# Minibinder variants against a phage head-tail adapter protein

The target is a phage head-tail adapter protein from Bacilli.

Target sequence: MSNYDHEVTLLGQTIVSDNLGNQTPVDSKNTILCEKLPVSRAEFYTAGANGMKPTLILKVHGFEYDNEAELLFDGVRYNIIKTYSPDFEEIELTCQVAMGRAGGSDEDKTG

Starting binder sequence: SFAPLIQQVVDLNQIIKKHIKLLYPKDKEEARRKLLRLLDQIRAAKRAGDKRRFQELINQLADVKEDIIRKVAEVIAANN

All structures and outcomes described here are model predictions, and none comes from an experiment.

## Trial 1: Arg43Phe

The binder edit Arg43Phe reduces predicted binding relative to the starting design, which remains the reference. Arg43, on the binder's helix 2, forms salt bridges with target Glu89 and Glu90. With phenylalanine there, the binder cannot be placed reliably, probably because an uncharged ring cannot pair with these acidic residues.

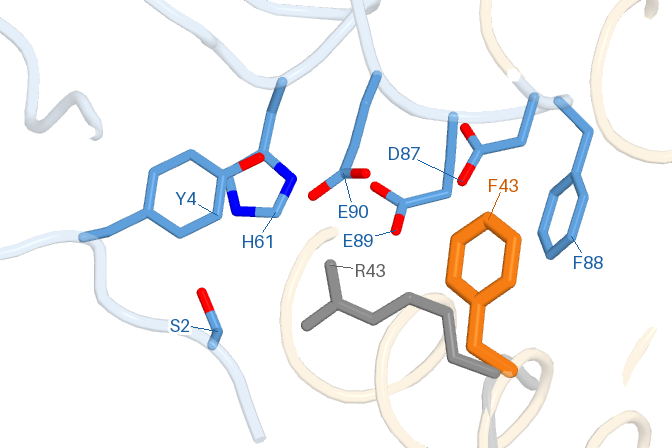
Arg43Phe overlaid on the earlier pose, with the old side chain gray, the new one orange and target residues, including Glu89 and Glu90, blue. Throughout, dashed lines are the polar contacts of just the one model drawn; only those that persist from model to model count as bonds in the text.

## Trial 2: Leu35Ile

Leu35Ile greatly improves predicted binding, and this variant becomes the reference. Both side chains reach from helix 2 to target Phe63. Elsewhere, binder Lys18 gains contact with target Asp66, while binder Lys17 loses its hydrogen bond to the backbone of target Tyr65. The β-branched isoleucine may fit the ring better, though the contacts alone do not explain so large a gain.

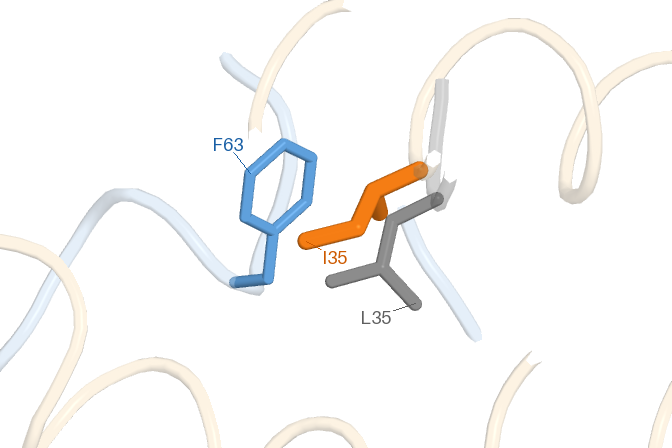
Leu35Ile beside target Phe63.

## Trial 3: Ile20Val

The Ile20Val variant is predicted to bind far worse. Ile20, on helix 1, also lies against target Phe63, and the valine variant has no dependable modelled complex. Valine keeps the branching but is one carbon smaller, which suggests that this hydrophobic contact needs isoleucine's full reach.

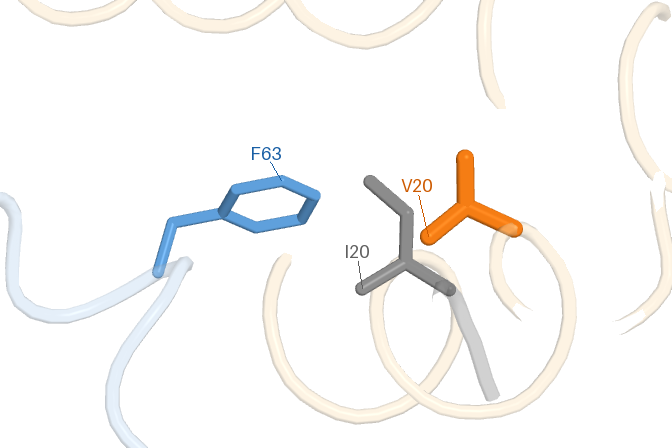
Ile20Val next to target Phe63.

## Trial 4: Lys21Leu, Arg32Ala and Ile42Lys

Together, Lys21Leu, Arg32Ala and Ile42Lys are computed to be strongly unfavorable. In the reference, Lys21 on helix 1 pairs with target Asp66 and Glu68. On helix 2, Arg32 touches target Phe63 and pairs with Glu64, while Ile42 rests against target Phe88. The variant's placement is uncertain. Losing salt bridges and putting a charge at a hydrophobic contact could both hurt, but their effects cannot be separated.

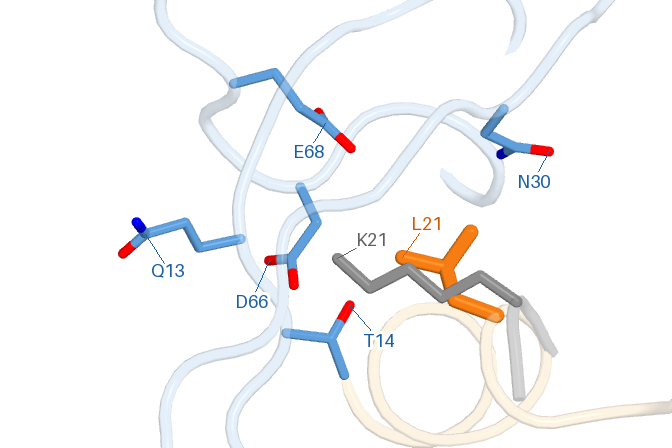
Lys21Leu overlaid on the earlier pose, near target Asn30, Asp66 and Glu68.

## Trial 5: Lys17Trp

Predicted binding is sharply reduced by Lys17Trp. In the reference, this helix 1 lysine lies along target Phe63 and Asp66, forming a salt bridge with the latter. No reliable binding mode emerges with tryptophan, whose rigid rings may be too bulky this close to the target.

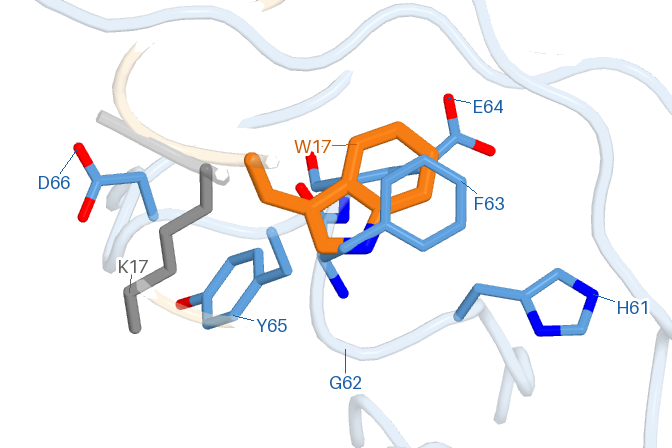
Lys17Trp overlaid on the earlier pose, with target residues His61 through Asp66.

## Trial 6: Ile35Phe

With Ile35Phe, the design is predicted to bind much worse. Ile35 contacts target Phe63, whereas the variant has no well-defined position on the target. Aromatic rings can interact favorably, but this site probably lacks room for another.

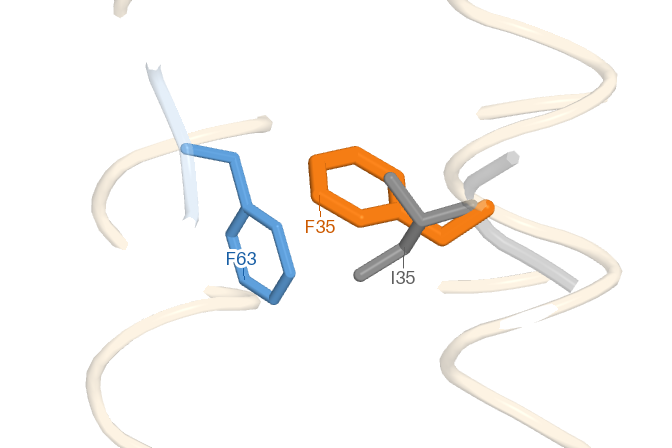
Ile35Phe with target Phe63.

## Trial 7: Ile35Met

Ile35Met is computed to be highly unfavorable. The modelled complex is too uncertain to show whether methionine keeps isoleucine's contact with target Phe63. Methionine is also nonpolar, but longer, unbranched and more flexible, so hydrophobicity alone appears insufficient here.

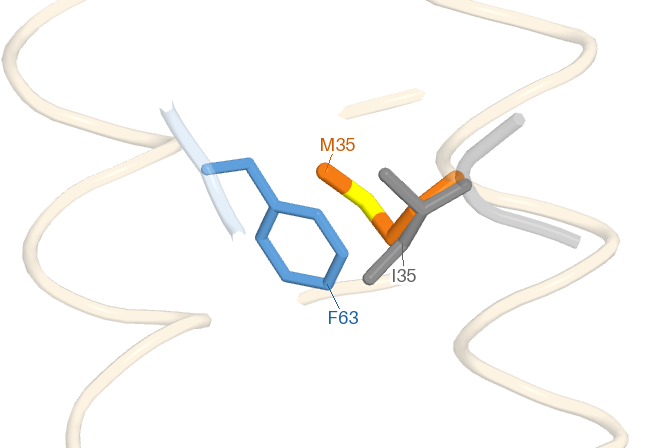
Ile35Met alongside target Phe63.

## Trial 8: Leu36His

Leu36His reduces predicted binding. Leu36, on helix 2, touches both target His61 and Phe63. Histidine stays against His61 and hydrogen-bonds to it, but gives up Phe63. Among other shifts, binder Lys46 and Phe54 reach target Phe88, and binder Lys18 loses its salt bridge with target Asp66. The additions apparently do not compensate for the lost nonpolar contact and charge pairing.

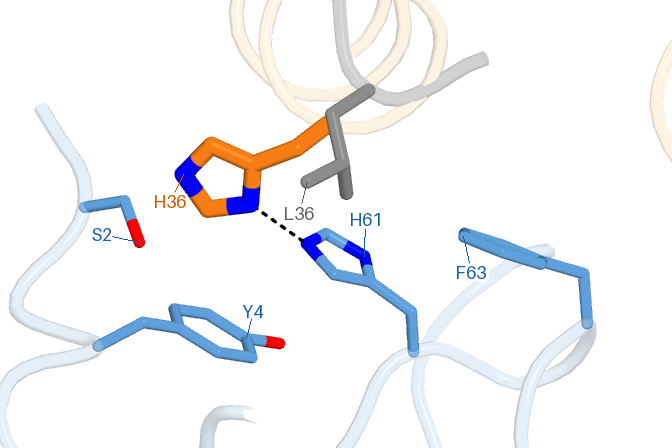
Leu36His near target His61 and Phe63.

## Trial 9: Arg43Lys

The Arg43Lys variant is predicted to bind better and becomes the reference, carrying Ile35 with it. Before the edit, Arg43 touches target Phe88 and pairs with Glu89. Lysine lies against Glu89 and forms salt bridges with target Asp87, Glu89 and Glu90. Its compact charged tip may sit more comfortably within this acidic cluster.

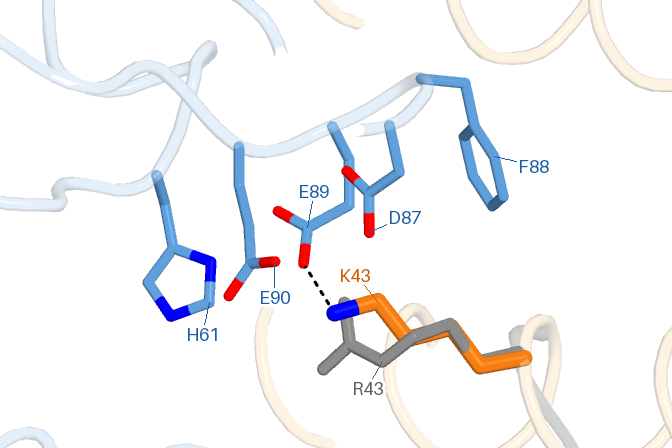
Arg43Lys among target Asp87, Phe88, Glu89 and Glu90.

## Trial 10: Val9Tyr, Ile16Leu and Leu39Phe

Combining Val9Tyr, Ile16Leu and Leu39Phe greatly reduces predicted binding. On the reference's helix 1, Val9 meets target Phe88 and Ile16 meets target Phe63. Leu39, on helix 2, touches target Phe63 and Glu89. The variant cannot be positioned with confidence. Crowding by the new rings is plausible, although no single edit can be blamed.

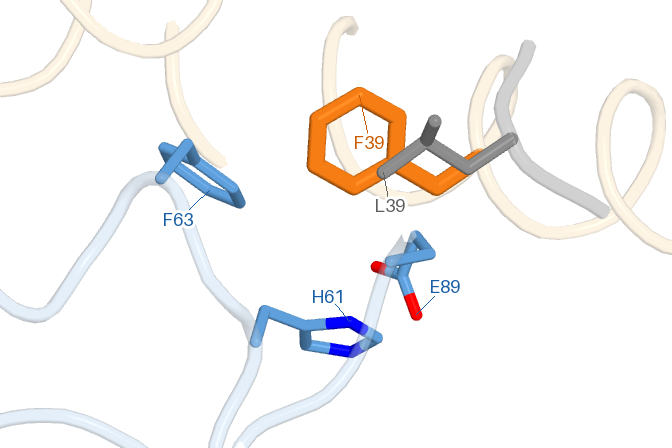
Leu39Phe with target His61, Phe63 and Glu89.

## Trial 11: Val9Trp, Arg32His and Ile35Leu

A variant with Val9Trp, Arg32His and Ile35Leu is predicted to bind far worse. The original residues contact target Phe88, Glu64 and Phe63, and their replacements yield no trustworthy complex. Returning to Leu35 undoes the favorable edit of trial 2 and probably contributes. Tryptophan may also crowd Phe88, and the shorter, mostly neutral histidine is unlikely to preserve the salt bridge with Glu64.

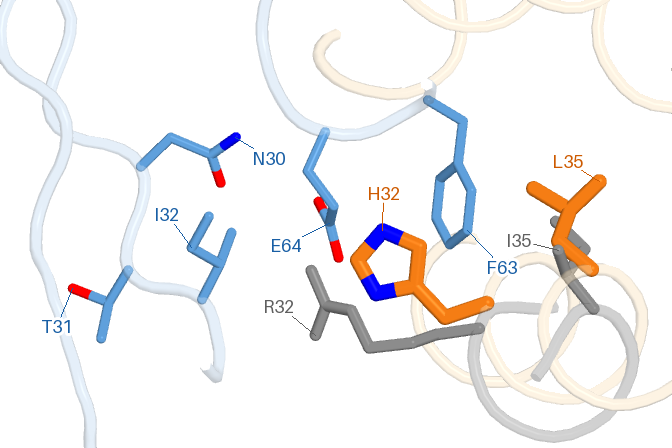
Arg32His and Ile35Leu near target Ile32, Phe63 and Glu64.

## Trial 12: Ile35Met

Ile35Met, now made in the reference containing Lys43, again reduces predicted binding greatly. This time methionine is modelled touching target Phe63, as isoleucine does, and binder Lys17 gains a hydrogen bond to the backbone of target Tyr65. These contacts do not explain the loss, but the repeated result supports a preference for isoleucine's shape.

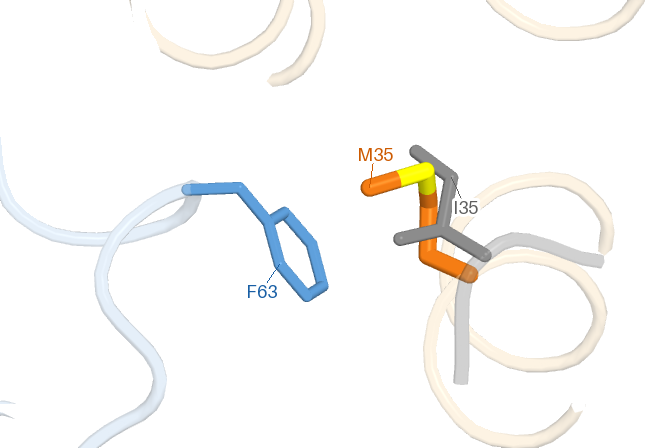
Ile35Met and the neighboring target Phe63.

## Trial 13: Leu36Gln

Leu36Gln is computed to be unfavorable. Leucine's contacts with target His61 and Phe63 disappear, glutamine finds no consistent partner, and the binder sits differently on the target. Together with trial 8, this suggests that position 36 needs a nonpolar side chain against these rings.

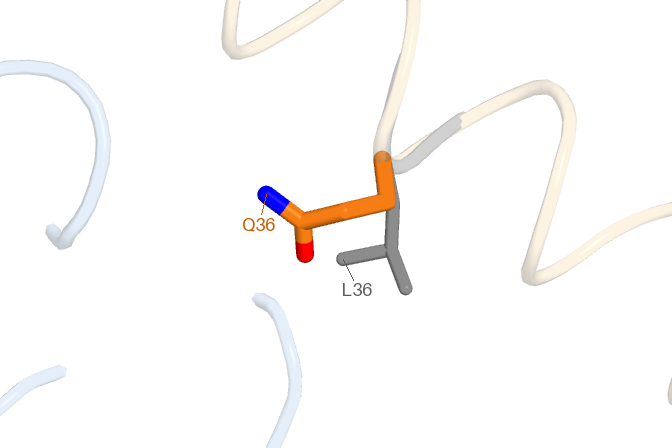
Leu36Gln with the old binder overlaid on the new pose and no target residue near enough to draw.

## Trial 14: Ile6Glu, Lys17Ala and Gln55Arg

Predicted binding is improved by Ile6Glu, Lys17Ala and Gln55Arg together, and all three enter the reference. Position 6, on helix 1, touches target Phe88 before and after, while position 55, on helix 3, has no lasting target contact in either form.

Lys17 contacts target Phe63 and Asp66, whereas Ala17 nestles along the whole stretch from Phe63 to Asp66 and forms a backbone-to-backbone hydrogen bond with Phe63. Binder Lys43 meanwhile loses its salt bridge with target Glu90. A smaller residue at 17 may let helix 1 approach more closely, but this trial does not isolate its contribution.

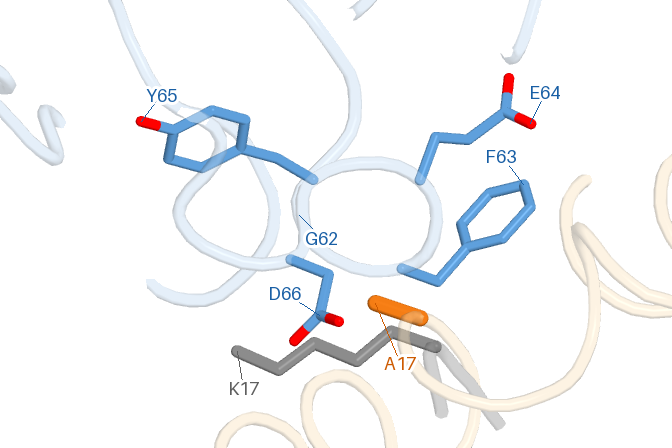
Lys17Ala beside target residues Gly62 through Asp66.

## Trial 15: Ala17His

The Ala17His variant is predicted to bind much worse. Histidine touches the same target stretch as alanine and hydrogen-bonds to the Phe63 backbone. However, the backbone-to-backbone bond is gone, binder Ile16 leaves target Phe63, and binder Lys18 separates from target Asp66. Although binder Lys43 regains target Glu90, the larger side chain seems to hold its helix 1 neighbors away.

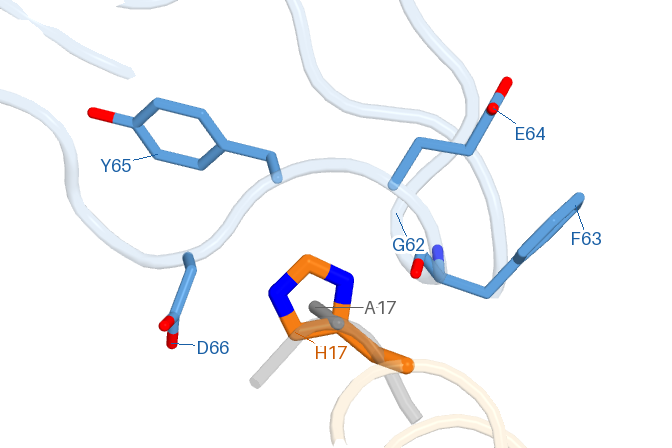
Ala17His with target residues Gly62 through Asp66.

## Trial 16: Ala17Ser

Ala17Ser leaves predicted binding essentially unchanged, so the reference keeps alanine. Serine preserves the backbone-to-backbone bond with target Phe63, adds a hydrogen bond to the backbone of target Tyr65 and loses contact with target Glu64. Small size appears to matter more here than an added hydrogen bond.

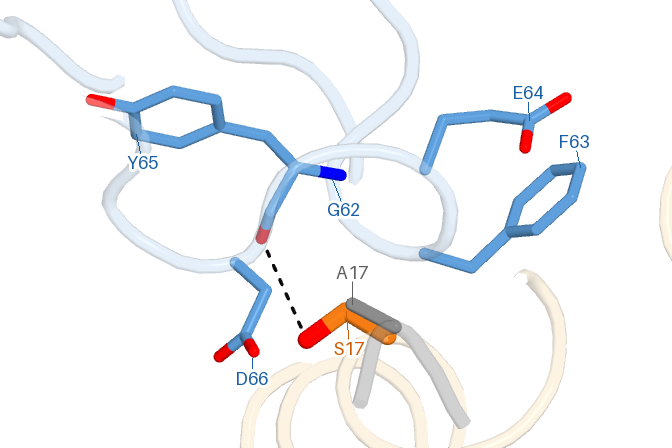
Ala17Ser near target Phe63, Glu64, Tyr65 and Asp66.

## Trial 17: Arg32Ile, Ile35Thr and Lys43Met

Arg32Ile, Ile35Thr and Lys43Met jointly reduce predicted binding. Binder Arg32 hydrogen-bonds to the backbone of target Thr31, touches target Ile32 and Phe63, and pairs with target Glu64. Its replacement keeps only Phe63, which binder Thr35 also still touches. Met43 trades lysine's salt bridge with target Glu89 for contact with target Phe88.

Binder Asn13 and Leu39 gain contacts with Phe88, but binder Asp40 now lies near the like-charged Glu89. Poorer charge matching is a plausible cause, though the edits are not tested separately.

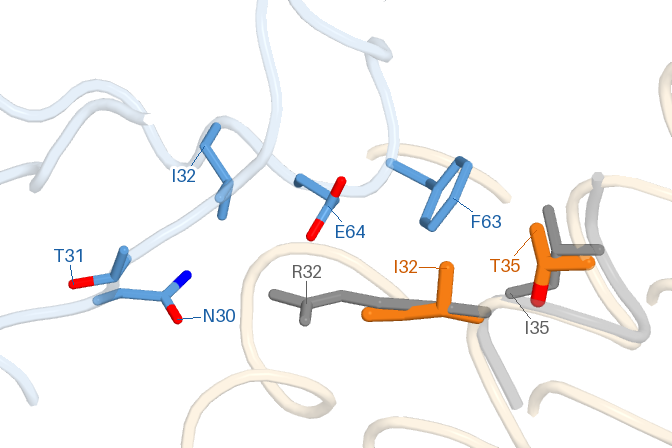
Arg32Ile and Ile35Thr near target Thr31, Ile32, Phe63 and Glu64.

## Final design

The best design is the variant from trial 14, which is predicted to bind far better than the start and has a confidently modelled interface. It carries Ile6Glu, Lys17Ala, Leu35Ile, Arg43Lys and Gln55Arg.

Final binder sequence: SFAPLEQQVVDLNQIIAKHIKLLYPKDKEEARRKILRLLDQIKAAKRAGDKRRFRELINQLADVKEDIIRKVAEVIAANN

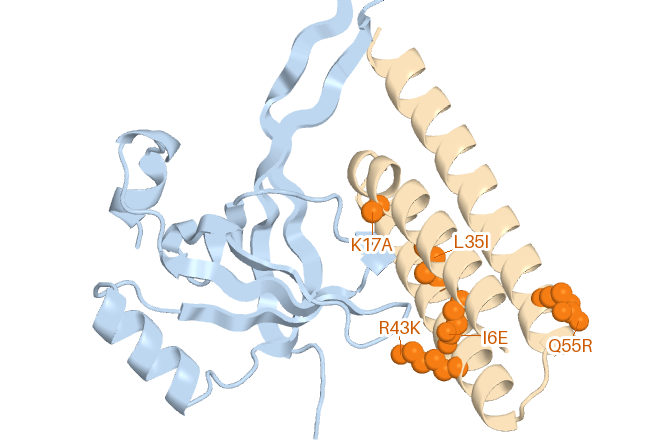
The final complex, with the target pale blue, the binder pale orange and side chains that differ from the start as orange spheres.

## What this target wants from a binder

The predictions favor closely fitted aliphatic side chains around target Phe63, supplied by binder Ile16, Ile20, Ile35, Leu36 and Leu39. Single edits support isoleucine over valine at 20, isoleucine over leucine, methionine or phenylalanine at 35, and leucine over histidine or glutamine at 36. Target Phe88 meets binder Glu6, Val9, Val10 and Ile42, although no trial isolates the preferences there.

At binder position 17, the predictions favor alanine or serine, small enough for the two backbones to hydrogen-bond. Around the nonpolar center, they favor positive charges facing the target's acidic residues. Lysine does better than arginine at 43, near target Glu89. Binder Lys18, Lys21 and Arg32 pair with the target's Glu64, Asp66 and Glu68 patch, though their individual value is less certain.

The computed results argue against bulky rings at 17 or 35, shortening at 20, polar residues at 36 and loss of the positive charge at 43.